The target was a SUKH-3 domain-containing protein from Streptomyces, possibly one domain of a longer chain. Its site combined strands bearing aromatic side chains with loops rich in acidic residues, and the binder was an antibody Fv.

Target sequence: MDFTSGLTPTTMAALRLAGWFPGRCVDVSSDVQSLEGQGYVPSPVTTDFLASFRGLKIGPAREDGPNFINGEPFFVDAVGVGGRHQDEASVIGSVIGGSWFPVGWWLSYSHVFMRQDGAVAAYANGLIWSLGSTPGEGLDLMVSADRPLICVHAPNGMKPWPK

Starting binder: VH: QVQLKESGPGLVAPSQSLSITCTVSGFSLAKYDVSWIRQPPGKGLEWLGVIFGQGFTFYNSAFLSRLSISKDNSKSQVFLKMNSLQTDDTAIYYCVRRLGSYSNVWGAGTTVTVSS VL: DVLMTQTPLSLPVSLGDQASISCRSSQSPSSEIAEYLLEWYLQKPGQSPQLLIYKGSKRFSGVPDRFSGSGSGTDFTLKINRVEAEDLGLYYCFQKFQGNSTFGGGTKLEIK

Predicted complex (target, then binder):
């Protein structure tokens, strides 16, 4: 899959700075097999995403973003996130549907998951943020902070934030 | 220029509540995160919690039952409230602005003494 | 909870010596992200703490190049090449992990 179609120039620059190049394809078969053994359900989208970006530290373009502080890169590390967080993927699925596969770390406290269709969400301490309906939208947000974070689930009776 | 200033009660009796106000200038609370950190006399630094620009909070689990952090973006103020004080809550209390993943601007701190 | 253990607790030196301070966490999320979560602070007598190192090895603006940070996983080190009088004080490591944040117990760098 071509995940770079429609990305902003800023995100493309961040990908190349992180070590991405056209045609990059890392063998992720052992990672995917390990995560399947832990109960995650891979898809062509999630597998191809990891093959393109595994091991990269992508962005941010600037630490002081226009909508929020985005001072940490997105670390593509499915095994590191997935090893202890299947319950988080299950919670995301119960709230916004679908089967969610781990893809990495973003911000010091959040785990990033990708749905079978490429939607991207972050989980932290019971909160769930929607990062995009496609992998490219998620990458643009994490690199540029070009729109507000959207909280779709908050525990303990808190309303989703932002609404 | 960026500044943070803590204002607290100084002396508080045991079992009472602590309220400290951090007044900030030179930056937006709607965008930047603010942490609370304390230092008991002769001891090390202790992280209490953080309020993000978006308004979410995380707390040190040891304080979760008696600590709350809130803010008023329009007044440029962050609030720390701690219930059920004991003498070992005596400390210098700092509010600290974070830039990305690191704390880069510290207030001067305010001393709170918990004594009968 | 994550515990950050600093050693030594007191480090007496002569000016010009190399100093090394260790910090070990009780847990590690992964070796690749652990260093991005680690910071080092110096608190000089009578002052608020000041940032020295962030993201494990990046010197903050104005920090002399005699300071260096390294490590990954659970083990991190701050080194001072040729200690100067202005370097004396309390050193703290700090790590964020999944909503928890923890300072090490501190290391006092002092003259022999």
């Amino acid at each position: 899959m071509d995940f770079t179609s429609g990305l902003t120039p800023t995100t493309m620059a961040a990908l190349r700075l992180a070590g991405w190049f056209p045609g990059r394809c890392v063998d992720v078969s052992s990672d995917v097999q390990s995560l399947e053994g832990q109960g995650y359900v891979p898809s062509p989208v999630t597998t191809d995403f990891l093959a393109s970006f595994r091991g990269l530290k992508i962005g941010p373009a600037r630490e002081d973003g226009p909508n929020f502080i985005n001072g940490e890169p997105f670390f593509v590390d499915a095994v590191g996130v997935g090893g202890r967080h299947q319950d988080e993927a299950s919670v995301i699925g119960s709230v916004i549907g679908g089967s969610w596969f781990p893809v990495g770390w973003w911000l010091s406290y959040s785990h990033v998951f990708m749905r079978q269709d490429g939607a991207v969400a972050a989980y932290a301490n019971g909160l769930i943020w929607s990062l995009g309906s496609t992998p490219g939208e998620g990458l643009d947000l994490m690199v540029s902070a070009d729109r507000p974070l959207i909280c779709v689930h908050a525990p303990n009776g808190m309303k989703p934030w932002p609404k | 220029q960026v500044q943070l200033k803590e204002s607290g009660p100084g002396l508080v009796a045991p079992s009472q509540s602590l309220s400290i106000t951090c007044t900030v200038s030179g930056f937006s609370l709607a965008k930047y995160d603010v942490s609370w950190i304390r230092q008991p006399p002769g001891k090390g630094l202790e992280w209490l919690g953080v309020i993000f620009g978006q308004g979410f909070t995380f707390y040190n689990s040891a304080f979760l039952s008696r600590l709350s952090i809130s803010k008023d973006n329009s007044k440029s103020q962050v609030f720390l409230k701690m219930n059920s004080l004991q003498t070992d809550d005596t400390a210098i209390y700092y509010c600290v602005r974070r830039l990305g993943s690191y704390s880069n601007v510290w207030g001067a701190g305010t001393t709170v003494t918990v004594s009968s | 909870d994550v515990l950050m253990t600093q050693t030594p607790l007191s480090l007496p030196v002569s000016l010009g010596d190399q100093a090394s301070i260790s910090c070990r966490s009780s847990q590690s999320p992964s070796s690749e992200i652990a260093e991005y979560l680690l910071e080092w602070y110096l608190q000089k007598p009578g002052q608020s703490p000041q940032l020295l190192i962030y993201k494990g090895s990046k010197r903050f603006s104005g920090v002399p190049d005699r300071f260096s940070g390294s490590g990954s996983g659970t083990d991190f080190t701050l080194k001072i090449n040729r200690v100067e009088a202005e370097d004396l004080g309390l050193y703290y490591c700090f790590q964020k992990f999944q909503g928890n944040s923890t300072f090490g117990g501190g290391t006092k760098l002092e003259i022999k």

Residues were numbered sequentially along each chain, without an antibody numbering scheme. All structures and binding effects here were computed, and none was measured. Each mutant was made from, and compared with, the incumbent, the best design up to that point.

## Heavy Lys31Asp

In CDR-H1, heavy Lys31 packed against target Asp64 and Ile69, formed a salt bridge with Asp64 and hydrogen-bonded to the Gly65 backbone. With Lys31Asp, predicted binding was far weaker. The mutant could not be placed reliably on the target, probably because a short, negative side chain now faced an acidic loop.

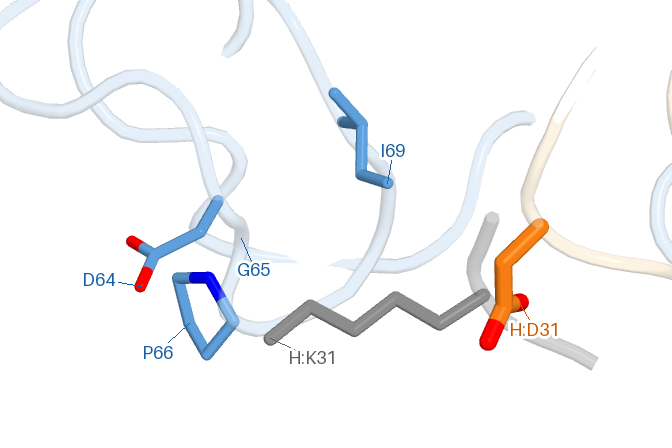
Heavy Lys31Asp beside target Asp64, Gly65 and Ile69, with the old side chain gray, the new one orange and target residues blue. Each close-up shows one of several predicted models, with close polar atoms joined by dashes; a bond that most other predictions lack is treated as absent in the text.

## Heavy Lys31Asp and Tyr102Arg

This mutant paired heavy Lys31Asp with heavy Tyr102Arg in CDR-H3, where the tyrosine hydrogen-bonded to target Glu63. It was predicted to bind much worse, and its pose was uncertain. Since the aspartate alone had done the same, little could be learned about the arginine.

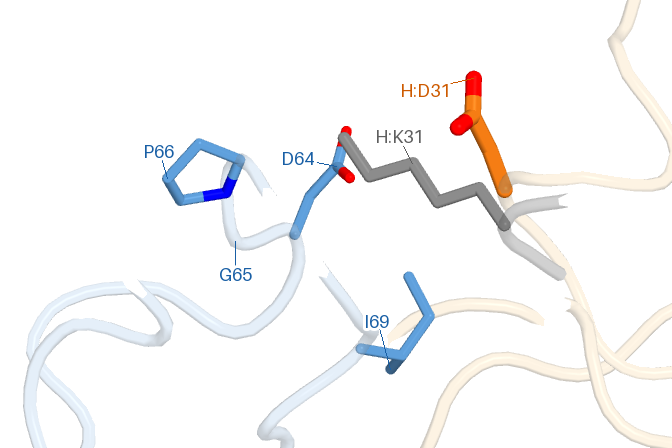
Heavy Lys31Asp near target Asp64 and Ile69, with the mutant overlaid on the earlier pose.

## Heavy Tyr102Arg and light Lys96Arg

Heavy Tyr102Arg, again replacing the hydrogen-bond partner of target Glu63, came with light Lys96Arg in CDR-L3. That lysine formed a salt bridge with target Glu72, and both packed against and hydrogen-bonded to Ser108. The predicted effect was positive, and the pair became the incumbent.

Heavy Arg102 lay against Glu63 and formed a salt bridge with it. Light Arg96 kept the salt bridge and hydrogen bond but lost the packing. The added charge pairing was a plausible cause of the gain, though neither substitution was tested alone.

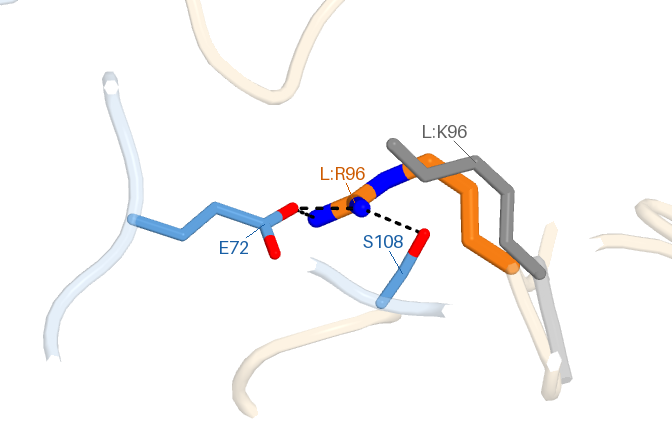
Light Lys96Arg with target Glu72 and Ser108.

## Heavy Lys31Asp on the new incumbent

Heavy Lys31Asp returned, with the lysine now touching target Asp64 and Ile69 and bonding to the Gly65 backbone, without a salt bridge. The substitution was predicted to be very harmful. No dependable pose emerged, so the two arginines apparently could not offset an acid here.

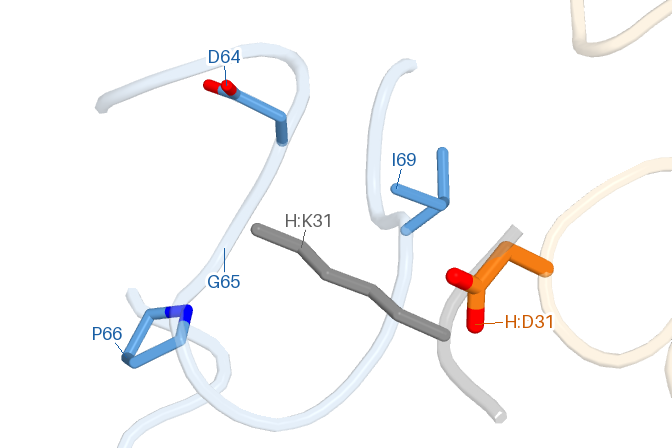
Heavy Lys31Asp beside the target loop carrying Asp64, Gly65 and Ile69.

## Heavy Lys31Thr

Heavy Lys31Thr put a small, neutral residue in place of the same lysine contacts. This was a far poorer predicted binder. Threonine reached only target Ile69, and light Tyr36 lost target Glu72, although CDR-H2 picked up contacts with target Trp161 and Asn125. Repulsion alone therefore seemed insufficient to explain this position; the lysine's reach or positive charge probably mattered too.

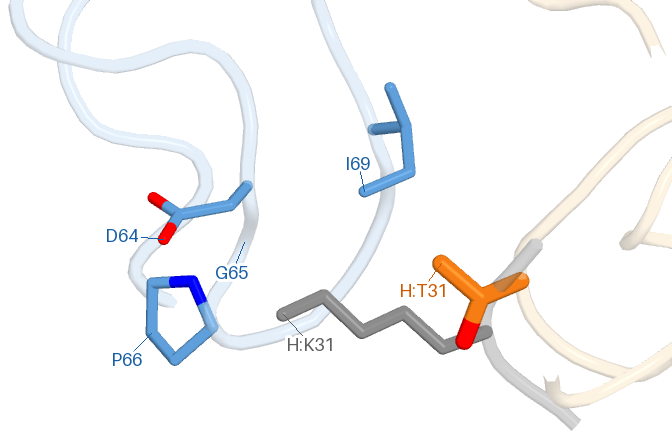
Heavy Lys31Thr with target Asp64, Gly65 and Ile69.

## Heavy Lys31Asp and Phe58Leu

Heavy Lys31Asp was next combined with heavy Phe58Leu in CDR-H2, where the phenylalanine rested on target Tyr109, Ala124, Asn125 and Leu127. Predicted binding was much weaker, and the pose was again unresolved. The aspartate could account for that by itself, leaving the leucine's effect unknown.

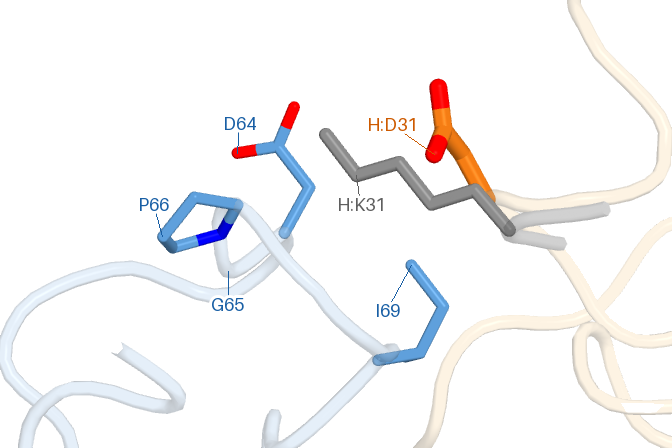
Heavy Lys31Asp near target Asp64 and Ile69, with the mutant superimposed on the earlier pose.

## Light Gln98Glu

Light Gln98Glu changed a CDR-L3 residue that hydrogen-bonded to target His85 and His111, packed on His111 and made a backbone hydrogen bond with Ser108. The mutant was predicted to bind better and became the incumbent.

Glutamate kept only the His85 bond and the His111 packing, so the contacts did not explain the gain. Perhaps a negative charge suited this corner of the target, with its histidines and nearby Arg84.

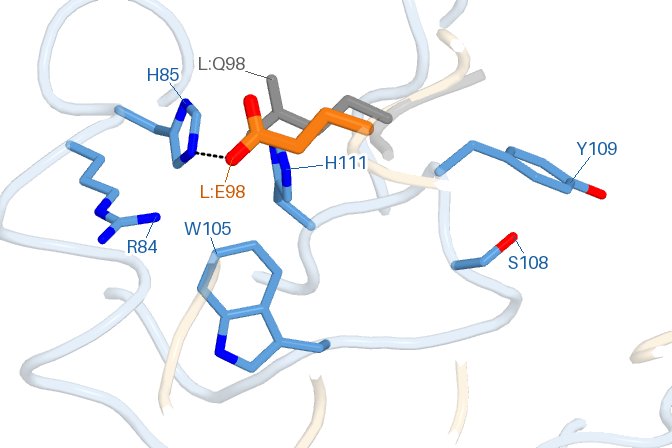
Light Gln98Glu among target Arg84, His85, Ser108 and His111.

## Light Ser30Trp and Phe97Asn

Light Ser30Trp in CDR-L1 came with light Phe97Asn in CDR-L3. The serine grazed target Arg84 and Trp105, and the phenylalanine just brushed Arg84. The predicted effect was strongly negative, with no trustworthy pose. Tryptophan may have crowded the interface, or losing the phenylalanine may have unsettled its loop; the two could not be separated.

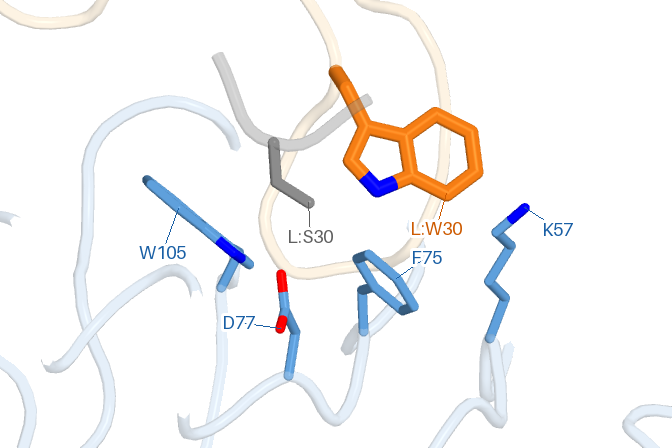
Light Ser30Trp near target Lys57, Phe75, Asp77 and Trp105, with the mutant overlaid on the earlier pose.

## Heavy Lys31Tyr and light Gly99Asn

Heavy Lys31Tyr replaced a lysine that again had all its starting contacts, including the salt bridge with target Asp64. Light Gly99Asn replaced a glycine lying lightly against target Ser108 and Tyr109. Together they were predicted to be very harmful.

The binder shifted, with heavy Tyr31 on target Ile69 and Trp161 and light Asn99 lacking a steady partner. Heavy Phe56 exchanged target Trp129 and Trp161 for Asn125, and heavy Ser101 left Glu72. Losing the lysine was a likely contributor, though the asparagine could have shared the blame.

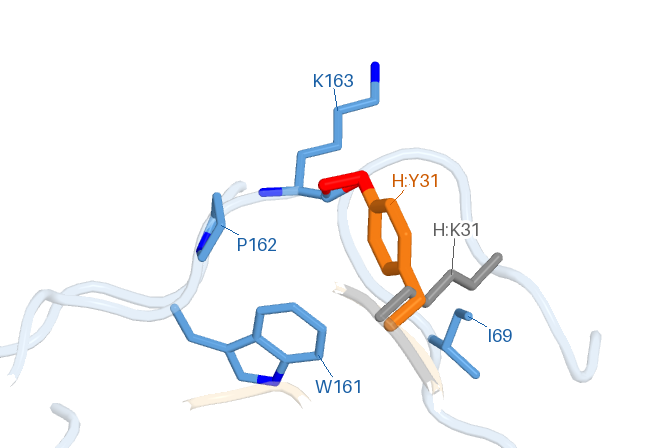
Heavy Lys31Tyr near target Ile69 and Trp161, with the earlier binder overlaid on the new pose.

## Heavy Phe58Trp

Heavy Phe58Trp enlarged a ring that packed against target Tyr109 and Asn125. Predicted binding was weaker. Tryptophan retained Asn125 but lost Tyr109, suggesting that the smaller phenyl ring fitted better against that tyrosine.

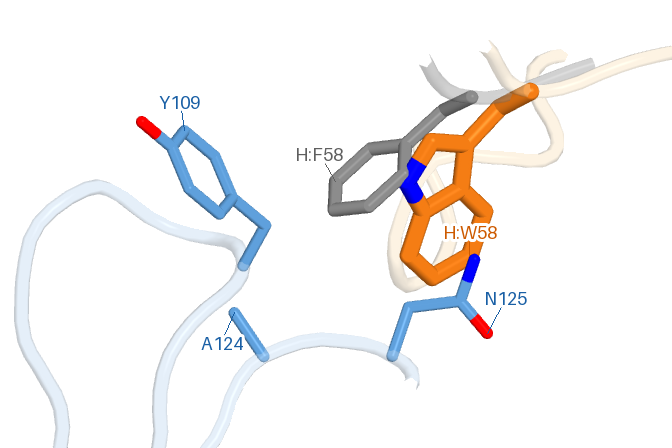
Heavy Phe58Trp with target Tyr109, Ala124 and Asn125.

## Heavy Lys31Met and light Glu98Asn

Heavy Lys31Met replaced the lysine at target Asp64, Gly65 and Ile69, while light Glu98Asn replaced the glutamate at target His85 and His111. The result was a poorer predicted binder.

Methionine moved to target Asn67 and Phe68. Asparagine gave up His85 and bonded to His111 and the Ser108 backbone. Light Pro29 gained target Trp105, while heavy Phe56 lost Trp161. Both substitutions removed a charge that had seemed useful, so either could have been responsible.

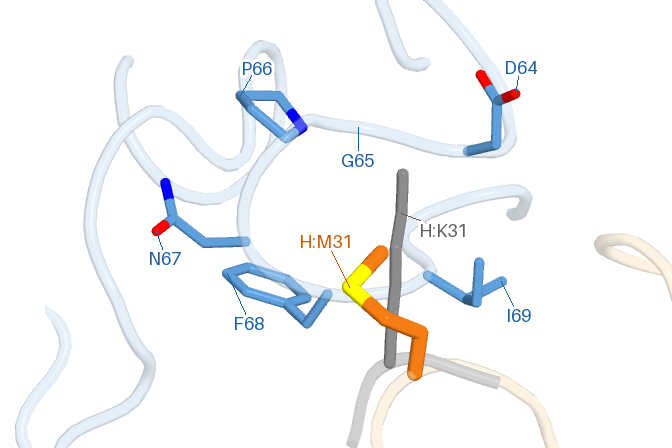
Heavy Lys31Met beside target Asp64, Asn67, Phe68 and Ile69.

## Heavy Gly53Pro and Gln54Pro

Heavy Gly53Pro and Gln54Pro placed consecutive prolines in CDR-H2. The glycine had no steady target contact, and the glutamine touched target Leu149 and Trp161. This mutant was predicted to bind far better and took over as the incumbent.

Both prolines packed on Trp161, and Pro54 also met target Tyr109. Heavy Phe56 gained target Asn125, heavy Leu99 gained Glu63, and the light Pro29 backbone bonded to Arg84. Proline rings pack well on aromatic faces and restrict a loop's motion, and either property may have helped, though neither proline was tested alone. Heavy Lys31 lost its contacts with Asp64 and Gly65, so those were evidently dispensable in this design.

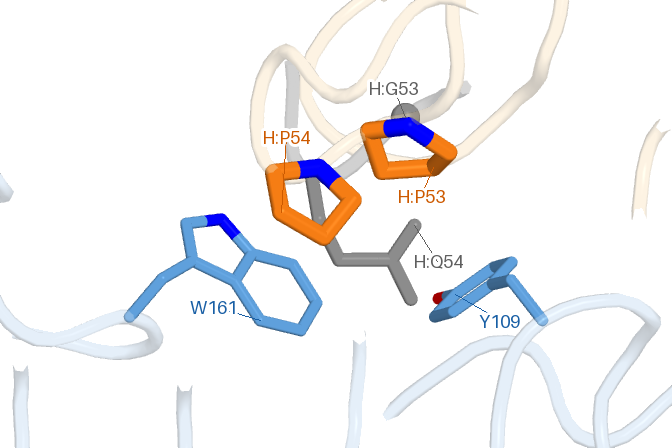
Heavy Gly53Pro and Gln54Pro with target Tyr109 and Trp161, the earlier binder overlaid on the new pose.

## Heavy Leu99Tyr

Heavy Leu99Tyr changed a CDR-H3 residue lying against target Glu63 and Ile69. It was predicted to be harmless but no improvement, and the incumbent stayed. Tyrosine kept only Glu63, suggesting room for a larger neutral side chain without any benefit from it.

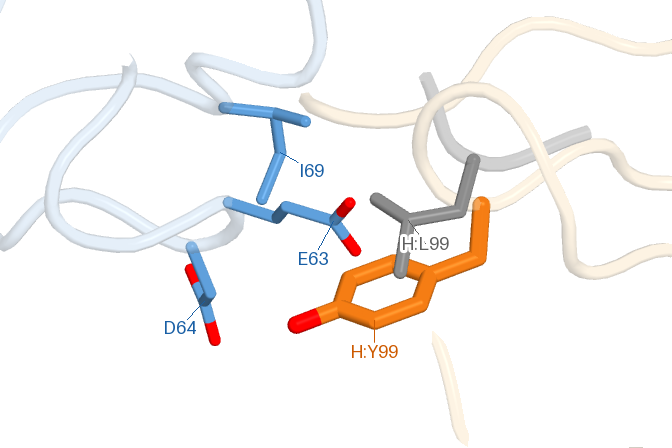
Heavy Leu99Tyr with target Glu63, Asp64 and Ile69.

## Heavy Phe58Leu and Leu99Arg

Heavy Phe58Leu removed the ring against target Tyr109, and heavy Leu99Arg replaced the leucine against Glu63 and Ile69. The predicted effect was strongly negative.

Leu58 only grazed target Asn125, Arg99 scarcely met Glu63 and Asp64, and heavy Tyr32 lost Ile69. Lost packing at either position was a plausible cause, and the arginine formed no salt bridge despite the neighboring acids.

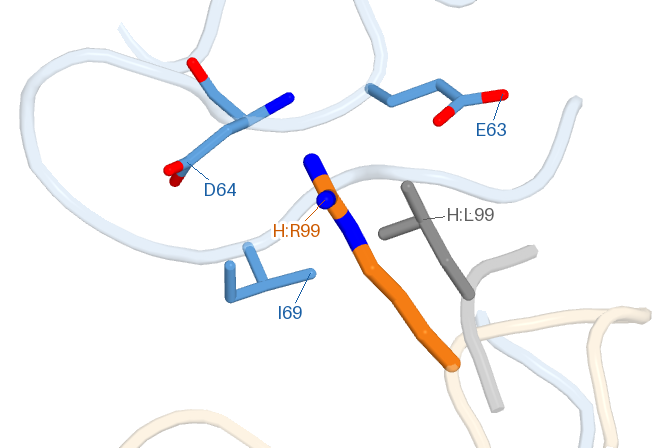
Heavy Leu99Arg with target Glu63, Asp64 and Ile69.

## The resulting design

The best design overall was the double-proline mutant, carrying heavy Gly53Pro, Gln54Pro and Tyr102Arg with light Lys96Arg and Gln98Glu. It was predicted to bind far better than the starting antibody, with a confidently modelled interface.

Final binder: VH: QVQLKESGPGLVAPSQSLSITCTVSGFSLAKYDVSWIRQPPGKGLEWLGVIFPPGFTFYNSAFLSRLSISKDNSKSQVFLKMNSLQTDDTAIYYCVRRLGSRSNVWGAGTTVTVSS VL: DVLMTQTPLSLPVSLGDQASISCRSSQSPSSEIAEYLLEWYLQKPGQSPQLLIYKGSKRFSGVPDRFSGSGSGTDFTLKINRVEAEDLGLYYCFQRFEGNSTFGGGTKLEIK

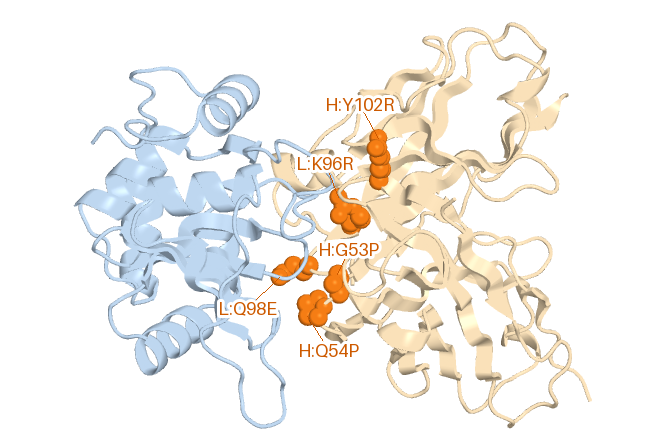
The whole final complex, with the target pale blue, the binder pale orange and the changed side chains as orange spheres.

The predictions favored nonpolar rings against target Tyr109 and Trp161, supplied by prolines at heavy 53 and 54 and phenylalanines at heavy 52, 56 and 58. Light Ile33, Tyr36 and Phe97 covered a second patch around target Phe75 and Trp105, while heavy Tyr32 and Leu99 packed on Ile69.

They also favored charges matched to their surroundings: arginine at heavy 102 for target Glu63, arginine at light 96 for Glu72, and glutamate at light 98 for His85 and His111. Light Glu32 paired with target Lys57, though it was never varied. Lysine was preferred at heavy 31 in every comparison, even though it finally touched only Ile69.

The clearest things to avoid, by these predictions, were aspartate or threonine at heavy 31 and tryptophan at heavy 58. Leucine at heavy 58, arginine at heavy 99, tryptophan at light 30 and asparagine at light 97, 98 or 99 were also suspect, but each appeared only alongside another substitution.